# Recognizing a helical surface of CutA

The site on CutA, a divalent-cation tolerance protein from Gammaproteobacteria, mixes nonpolar side chains with charged ones on a largely helical surface. A binder must cover the former without stranding the latter away from water or a polar partner. Here the binder is an antibody Fv. All structures and binding outcomes below come from computation, not measurement.

Target: MDSPLLLVHTTVGDRQAAERLATLLVEGRLAACVSIGAPITSVYPWEGRIESAGEVPLTIKTSPERWPDLRHALVEAHSYDVPECLAVPVLDGNEAYLAWARDWMHQDKK

Starting Fv: VH: QVQLVQSGAEVKKPGASVKVSCKAFGYTPKKGMIHWVRQAPGQGLEWVGWIILRIGVTRYAQKFQGRVTMTRDTSISTAYMELSRLRSDDTAVYYCARSVNIIDFDLQSWGQGTMVTVSS VL: DIQMTQSPSSVSASVGDRVTIACQASQYINNNVNWYQQRPGKAPQLLIYAASNLQSGVPSRFSGSGSGTDFTLTINSLQPEDFATYYCQQTLGLSVTFGGGTKLEIK

The predicted pose of the binder on its target:
């Protein structure tokens, strides 16, 4: 079953990085929308220790067709070797919203 | 580190176009973005625009919008800047500069510069 | 676009002096400022990023400070090789703006 959209979850180190990345992804038509959340605390294992870090979460609405290029762009935007970059398929949604999102990402612009 | 090598100097007449190339060598030459920055004789630095190498997304300074086109050929790790409808005040050294990722605009590596002279 | 006003436009100083160069943004930009050194006939080189962080290989006599709208580059114990022009750059937006530059001349 092909998903109409994907939700992609990632985090960045601060709000400025989040805002820059969100704008680049939408302008580049790799995403229809990027939601920037409030700062969070992430707790995770790293190199044998449990670490804690402040991060800013991003939820990115993209398409299966754009995901390969989006994934590469997200890896290039992070300084970490193993950045958070998780895609979740959208089962269904409001038809007008889905059409709007796909129109942006798949519209030829020069 | 990454080295950037630019094409040679150009002399152009008003109304012509110029295309400057910037080839990347070294570690990860396809990663990040290339910025173009110019410097007229005796003047300061002026940002022209950038291109994201992997995906080709561009942004231009407003004064160049409509006259500049930035492209790249990832197969040869080369970025290009083409400036059209040249005027005498476009006479400058044009630099390419690289940032290693697409969200930090720290210009860590610079090309040697390309002199473009526009004269009648 | 965010304007970056740099002062002074030039300064003369002696070896061993402390020199301070200022840069003012037209709006709040937090710590989103870089500093570059350009020696005569050469491409610029990154000195300072994020207002106060030294780029690798830059001598510790260079330092950056400030946040918000007012930023400074300080060179302690000026050396002959510091003769150059210095530029600030805002990095907040997706467009880049440089200051007008400060030419440092050694007496």
């Amino acid at each position: 079953m092909d998903s109409p959209l994907l939700l992609v979850h990632t985090t960045v180190g601060d709000r400025q990085a989040a805002e820059r990345l969100a704008t680049l992804l939408v302008e580049g038509r790799l995403a229809a929308c990027v939601s920037i959340g409030a700062p969070i605390t992430s707790v995770y294992p790293w190199e044998g220790r449990i670490e804690s870090a402040g991060e800013v979460p991003l939820t990115i609405k993209t398409s299966p067709e754009r995901w390969p290029d989006l994934r590469h762009a997200l890896v290039e935007a992070h300084s970490y070797d193993v950045p958070e970059c998780l895609a979740v398929p959208v089962l269904d949604g409001n038809e007008a919203y889905l059409a709007w999102a796909r129109d942006w990402m798949h519209q030829d612009k020069k | 580190q990454v080295q950037l090598v630019q094409s040679g100097a150009e002399v152009k007449k008003p109304g012509a176009s110029v295309k400057v190339s910037c080839k990347a060598f070294g570690y990860t030459p396809k990663k990040g973005m290339i910025h173009w920055v110019r410097q007229a004789p005796g003047q300061g630095l002026e940002w022209v625009g950038w291109i994201i190498l992997r995906i080709g997304v561009t942004r231009y300074a407003q004064k160049f919008q409509g006259r500049v086109t930035m492209t790249r050929d990832t197969s040869i790790s080369t970025a290009y800047m083409e400036l059209s409808r040249l005027r005498s005040d476009d006479t400058a050294v044009y630099y390419c500069a690289r940032s290693v990722n697409i969200i930090d605009f720290d210009l860590q590596s610079w090309g040697q510069g390309t002199m473009v002279t526009v004269s009648s | 676009d965010i304007q970056m006003t740099q002062s002074p436009s030039s300064v003369s100083a002696s070896v061993g002096d402390r020199v301070t160069i200022a840069c003012q943004a037209s709006q709040y930009i937090n710590n989103n400022v870089n500093w570059y050194q350009q020696r005569p006939g050469k491409a610029p080189q990154l000195l300072i990023y994020a207002a106060s962080n030294l780029q690798s290989g830059v001598p510790s006599r260079f330092s950056g400070s400030g946040s918000g709208t007012d930023f400074t580059l300080t060179i302690n114990s000026l050396q002959p090789e510091d003769f150059a022009t210095y530029y600030c750059q805002q990095t907040l937006g997706l467009s880049v703006t440089f200051g007008g530059g400060t030419k440092l001349e050694i007496k």

Binder residues carry H: (heavy) or L: (light), and target residues have no prefix. Numbering is sequential along each chain. Each round mutates the incumbent, the best design so far.

## 1. Aspartate in place of L:Ser95

L:Ser95, in CDR-L3, has no stable target contact. This mutation is predicted to strengthen the interaction, and the variant becomes the incumbent. Aspartate has no stable contact either, but H:Ile52 now meets Leu24 and L:Asn30 hydrogen-bonds to Gln16, suggesting an indirect effect.

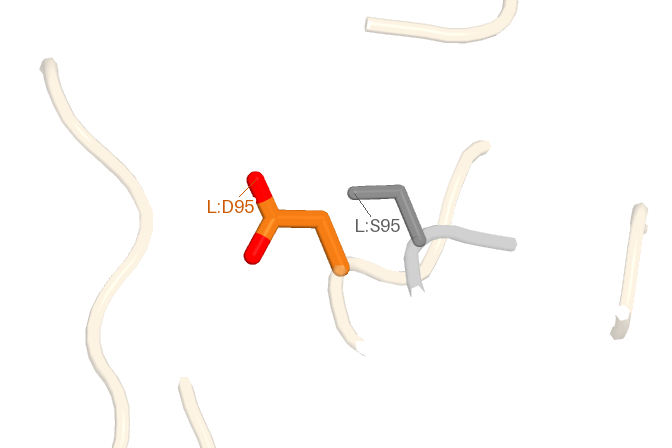
Aspartate (orange) in place of L:Ser95 (gray), with no target residue (blue in other close-ups) near enough to draw. Only one of the repeated predictions is pictured each time, with dashes for its possible hydrogen bonds; the text follows the consensus of the predictions, so the two can differ.

## 2. Tryptophan in place of L:Leu94

L:Leu94 rests against Thr23 and Leu24. Consider tryptophan here: it badly hurts predicted binding. The variant cannot be placed reliably on the target, perhaps because this spot needs leucine's size and shape.

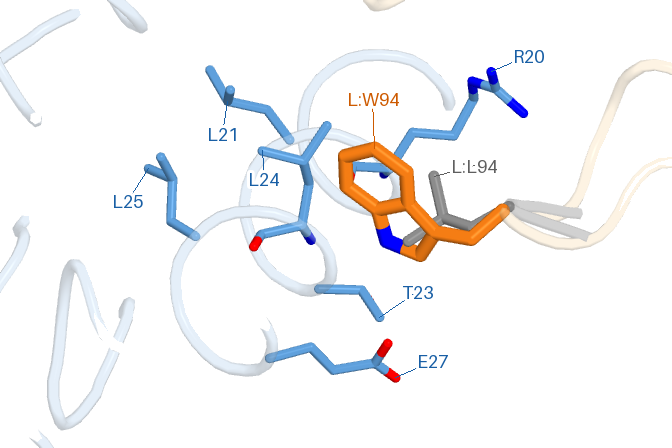
Tryptophan in place of L:Leu94, overlaid on the earlier pose near Thr23 and Leu24.

## 3. Leucine in place of H:Ile52, threonine in place of H:Ile55

In CDR-H2, H:Ile52 touches Leu24 and H:Ile55 touches Asp69. Against the incumbent, the pair lowers predicted affinity. H:Leu52 loses its hold and H:Thr55 shifts to Leu30. A new H:Arg54 salt bridge to Asp69 apparently cannot offset the altered packing.

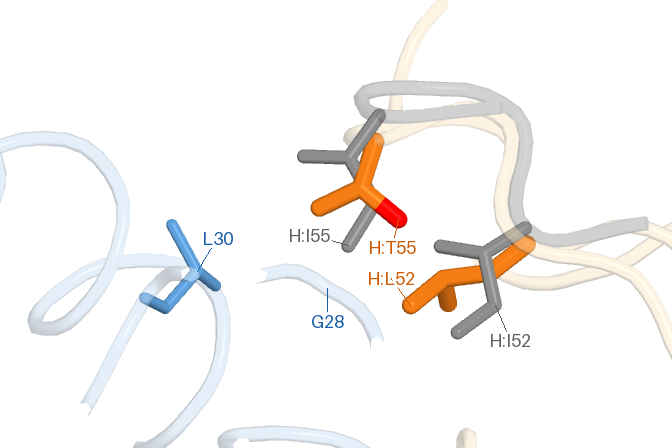
Mutations to H:Leu52 and H:Thr55 near Gly28 and Leu30, with the old binder overlaid on the new pose.

## 4. Alanine in place of H:Gly32, leucine in place of H:Arg54

The backbone of H:Gly32, in CDR-H1, hydrogen-bonds to Glu76. H:Arg54 lies against His72 and forms a salt bridge with Glu76. The variant is predicted to hold the target less well than the incumbent. Leucine keeps the His72 contact, but both polar links to Glu76 disappear, as does its packing with H:Ile102, plausibly explaining the decline.

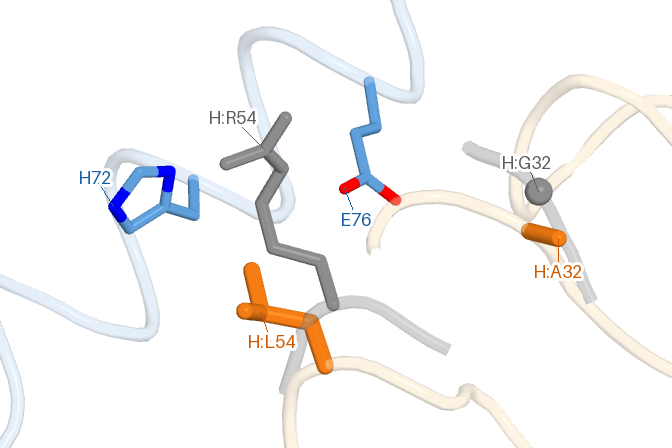
Mutations to H:Ala32 and H:Leu54, beside His72 and Glu76.

## 5. Serine in place of H:Asn101

H:Asn101, in CDR-H3, only grazes Glu76. The point about serine is that it leaves the predicted interaction about the same, and it is not retained. It brushes Glu76 and Ala77, apparently exchanging one marginal contact for another.

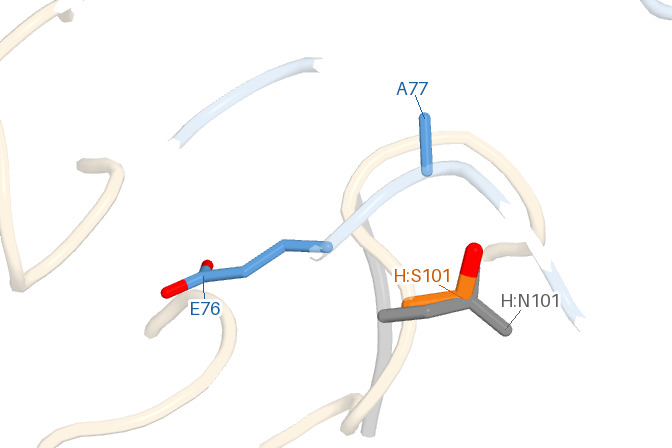
Serine in place of H:Asn101, beside Glu76 and Ala77.

## 6. Threonine in place of L:Leu92

L:Leu92 leans on Gln16 while its backbone hydrogen-bonds to Arg20. As for threonine, it scarcely changes predicted binding, and leucine stays. The Gln16 packing goes but the backbone bond survives, suggesting that this packing matters little.

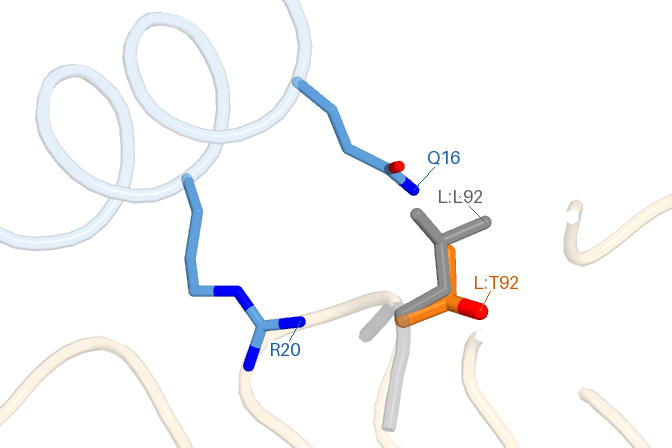
Threonine in place of L:Leu92, beside Gln16 and Arg20.

## 7. Leucine in place of H:Lys31

H:Lys31 makes only glancing contact with Glu76. Relative to the incumbent, leucine raises predicted affinity and is carried forward. Its backbone hydrogen-bonds to Glu76, while H:Lys30 and H:Asn101 gain bonds to the backbones of His78 and Ala77, respectively. The loop probably seats better, which seems worth more than a positive charge loosely facing glutamate.

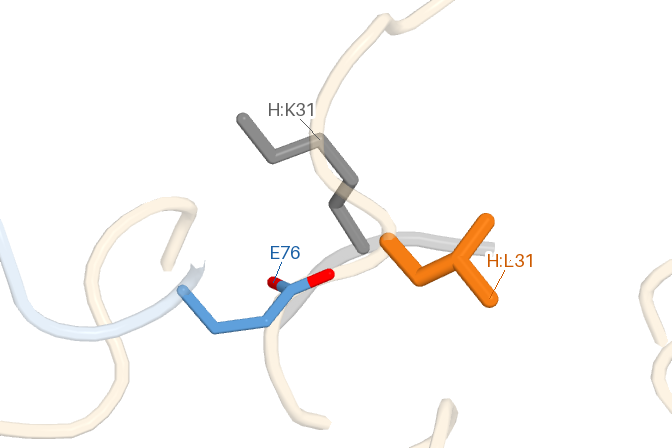
Leucine in place of H:Lys31, beside Glu76.

## 8. Leucine in place of H:Ile102, aspartate in place of L:Gly93

H:Ile102 covers Ala73, Glu76 and Ala77 and shares a backbone hydrogen bond with Glu76. The L:Gly93 backbone bonds to Arg20. This variant is expected to bind less well than the incumbent. Both bonds vanish, along with the Ala73 contact, and neighboring CDR-H3 residues release Ala77. Altered branching or the loss of glycine's flexibility could be responsible.

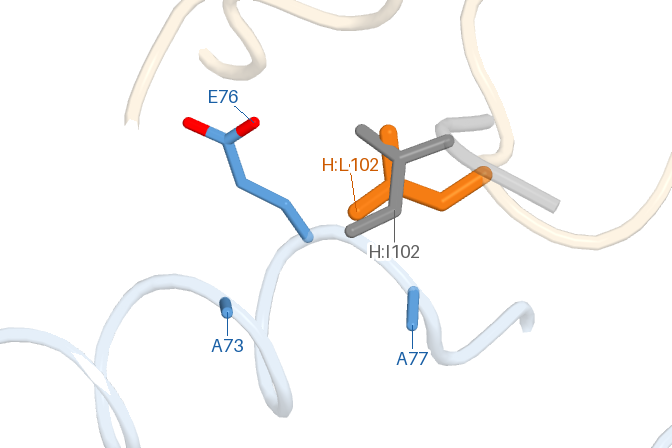
Leucine in place of H:Ile102, beside Ala73, Glu76 and Ala77.

## 9. Leucine in place of H:Lys30, aspartate in place of H:Gly32

H:Lys30 touches Glu76 and bonds to the His78 backbone, while H:Gly32 bonds to Glu76. Together, the mutations greatly weaken the predicted interaction. No dependable binding geometry emerges. Removing a positive charge and adding a negative one near Glu76 may cause repulsion, though losing glycine could itself be costly.

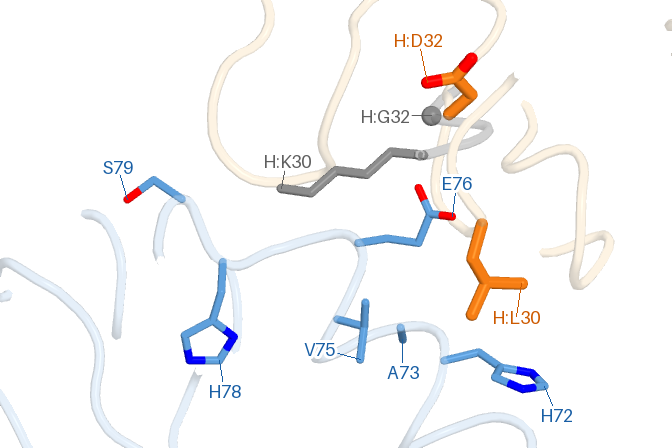
Mutations to H:Leu30 and H:Asp32, overlaid on the earlier pose near Glu76 and His78.

## 10. Phenylalanine in place of H:Ile103, aspartate in place of L:Thr91

H:Ile103 nestles among Ala17, Leu21 and Ala77, and both binder residues offer backbone bonds to Arg20. Take the mutations together: they hurt predicted binding severely. Their own contacts persist, but H:Ile102 trades Ala73 and Glu76 for Leu24, and H:Asn101 loses its Ala77 bond. The larger ring may displace CDR-H3, although the added charge could also contribute.

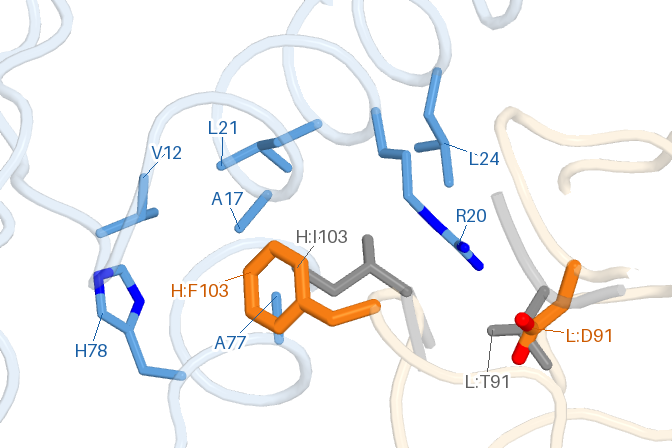
Mutations to H:Phe103 and L:Asp91, near Ala17, Arg20, Leu21 and Ala77.

## 11. Lysine in place of H:Pro29, valine in place of H:Ile55

H:Pro29, in CDR-H1, has no lasting contact, and H:Ile55 touches Asp69. With the incumbent as baseline, the pair raises predicted affinity, and both mutations are kept. Lysine just reaches Asp81, valine retains Asp69, and H:Val57 settles onto Gly28 and Leu30. The smaller side chain may let CDR-H2 sit closer, but this round cannot apportion the credit.

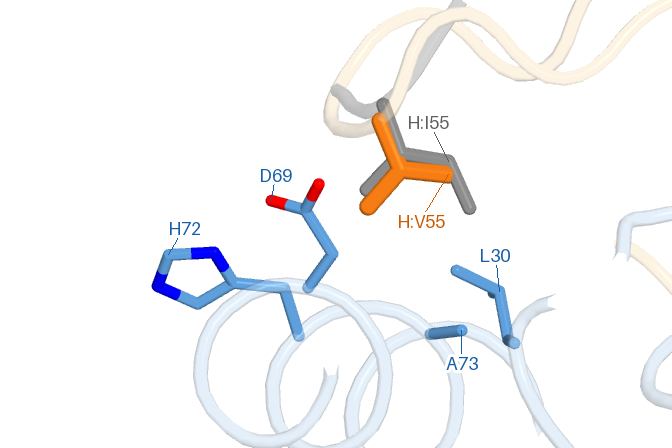
Valine in place of H:Ile55, near Leu30, Asp69, His72 and Ala73.

## 12. Tyrosine in place of H:Gly32, aspartate in place of L:Leu94

H:Gly32 bonds to Glu76, and L:Leu94 covers Thr23 and Leu24. The binder bearing both mutations is predicted to adhere far worse than the incumbent. Its placement is uncertain. Crowding near Glu76 and a charge against nonpolar Leu24 are both plausible causes.

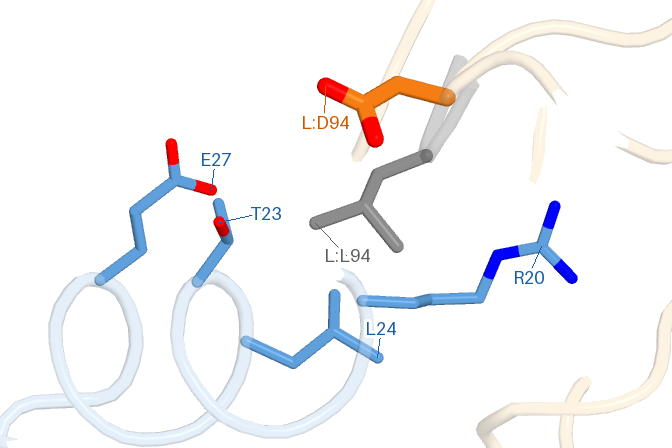
Aspartate in place of L:Leu94, near Arg20, Thr23, Leu24 and Glu27.

## 13. Arginine in place of H:Gly32, histidine in place of L:Leu92

H:Gly32 bonds to Glu76, while L:Leu92 contacts Gln16 and Arg20. The main result is a much weaker predicted interaction. Histidine keeps only the Arg20 backbone bond. Arginine reaches the Glu76 backbone, but H:Lys30 and H:Leu31 lose their contacts, suggesting that its bulk unseats CDR-H1.

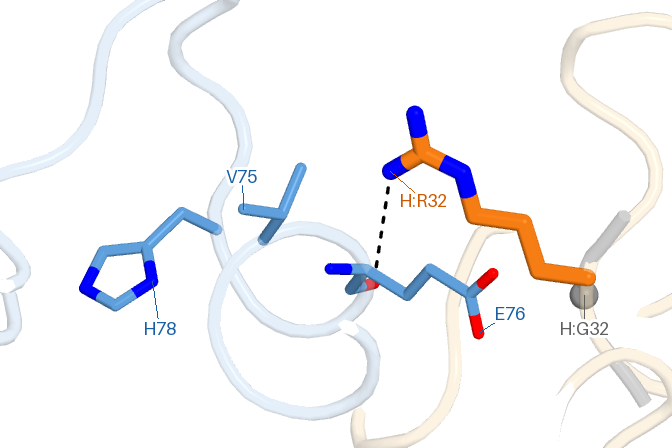
Arginine in place of H:Gly32, beside Val75, Glu76 and His78.

## 14. Tyrosine in place of H:Phe105

H:Phe105, in CDR-H3, skims Arg20. Consider the hydroxyl that tyrosine adds: it hurts predicted binding. The new residue brushes Leu24, and Arg20 forms a salt bridge with H:Asp104 while leaving the backbones of L:Thr91, L:Leu92 and L:Gly93. That backbone cradle appears more valuable than the new ion pair.

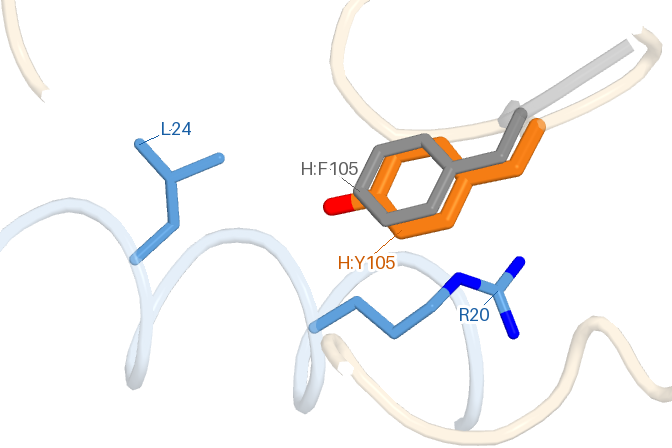
Tyrosine in place of H:Phe105, beside Arg20 and Leu24.

## 15. Valine in place of H:Arg54, leucine in place of H:Ile103

H:Arg54 contacts His72 and pairs with Glu76, while H:Ile103 touches Ala17 and Leu21 and bonds to Arg20. The mutations keep predicted affinity near the incumbent's and are not adopted. Valine preserves the packing without the salt bridge, and leucine keeps the backbone bond while contacting Arg20, Leu21 and Ala77. Unless the mutations offset each other, the bridge seems dispensable, which casts suspicion on alanine in round 4.

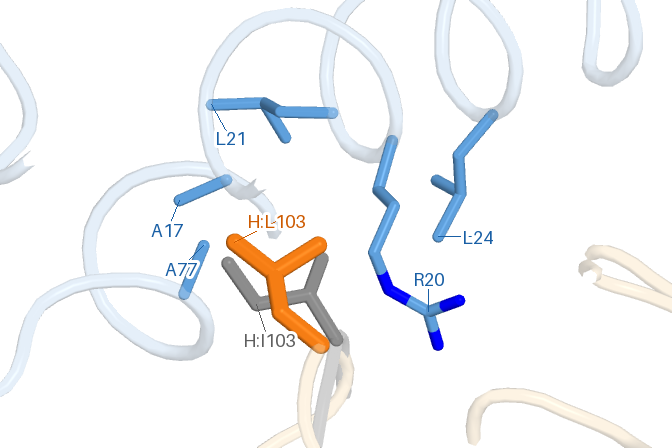
Leucine in place of H:Ile103, near Ala17, Arg20, Leu21 and Ala77.

## 16. Isoleucine in place of H:Val55

H:Val55 rests on Asp69. With isoleucine restored, the binder is predicted to hold less well than the incumbent. The Asp69 contact remains, but H:Val57 leaves Gly28 and Leu30, and Arg20 exchanges its L:Leu92 bond for H:Asp104 and L:Asn32. This isolated reversal supports a role for valine in round 11, probably through a closer fit.

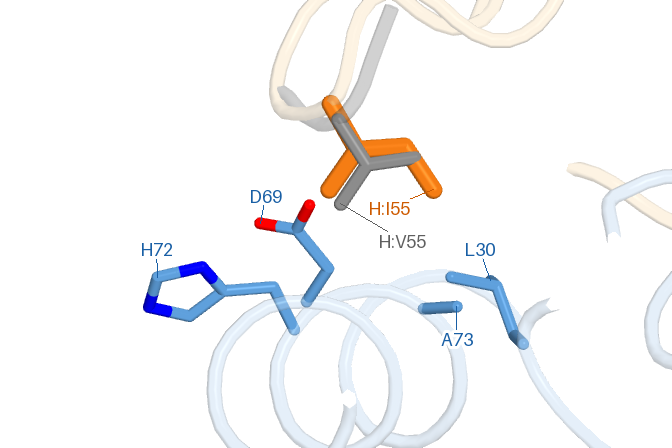
Isoleucine in place of H:Val55, near Leu30, Asp69, His72 and Ala73.

## 17. Leucine in place of H:Val57

H:Val57 lies over Gly28 and Leu30. The mutation leaves the predicted interaction essentially unchanged, so valine stays. Leucine keeps Gly28 and swaps Leu30 for Leu24, apparently an even trade of nonpolar contact.

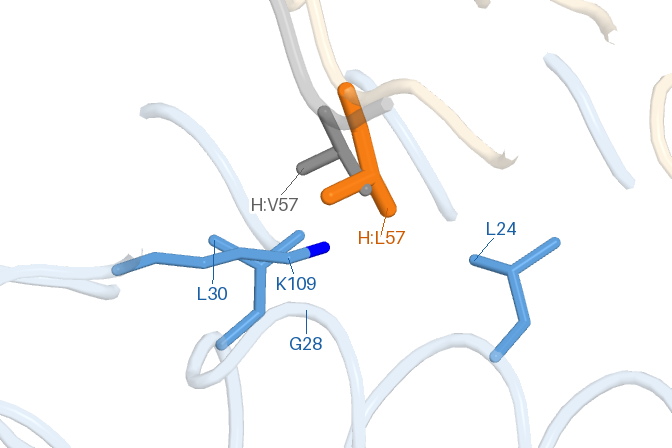
Leucine in place of H:Val57, near Leu24, Gly28 and Leu30.

## What this surface asks of a binder

The best design carries H:Lys29, H:Leu31, H:Val55 and L:Asp95. It is predicted to bind far better than the starting Fv, with a confidently modelled interface.

Final Fv: VH: QVQLVQSGAEVKKPGASVKVSCKAFGYTKKLGMIHWVRQAPGQGLEWVGWIILRVGVTRYAQKFQGRVTMTRDTSISTAYMELSRLRSDDTAVYYCARSVNIIDFDLQSWGQGTMVTVSS VL: DIQMTQSPSSVSASVGDRVTIACQASQYINNNVNWYQQRPGKAPQLLIYAASNLQSGVPSRFSGSGSGTDFTLTINSLQPEDFATYYCQQTLGLDVTFGGGTKLEIK

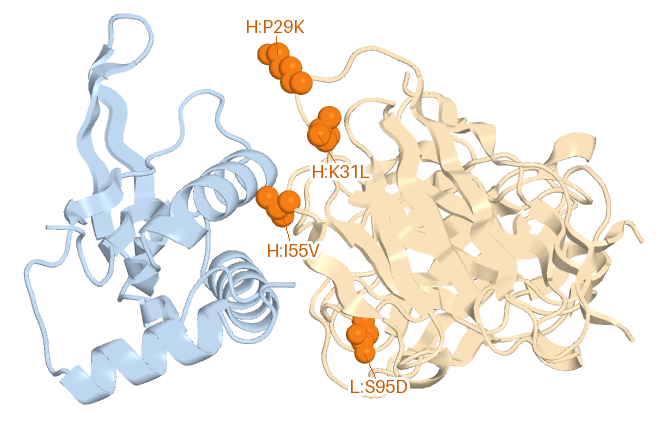
The final complex, with the target pale blue, the binder pale orange and side chains that differ from the start as orange spheres.

The predictions favor closely fitted nonpolar side chains. L:Leu94, H:Trp50 and H:Ile52 gather on Leu24, H:Ile102 covers Ala73 and Ala77, and H:Ile103 meets Ala17 and Leu21. Valine is preferred to isoleucine at H:55, whereas H:57 accepts valine or leucine.

For Arg20 and Glu76, they favor hydrogen bonds from the binder's backbone: L:Thr91 through L:Gly93 for the former, H:Leu31 and H:Gly32 for the latter. H:Lys30 reaches the His78 backbone, and H:Arg59 pairs with Glu27, though that position is never varied. Aspartate at L:95 seems to help indirectly, while serine at H:101 and threonine at L:92 are tolerated.

They disfavor tryptophan at L:94 and tyrosine at H:105. On the less direct evidence of paired mutations, they also argue against charge at L:94, an aromatic ring at H:103 and every tested replacement of H:Gly32. Overall, they favor preserving snug packing and backbone hydrogen bonds over adding bulk or salt bridges.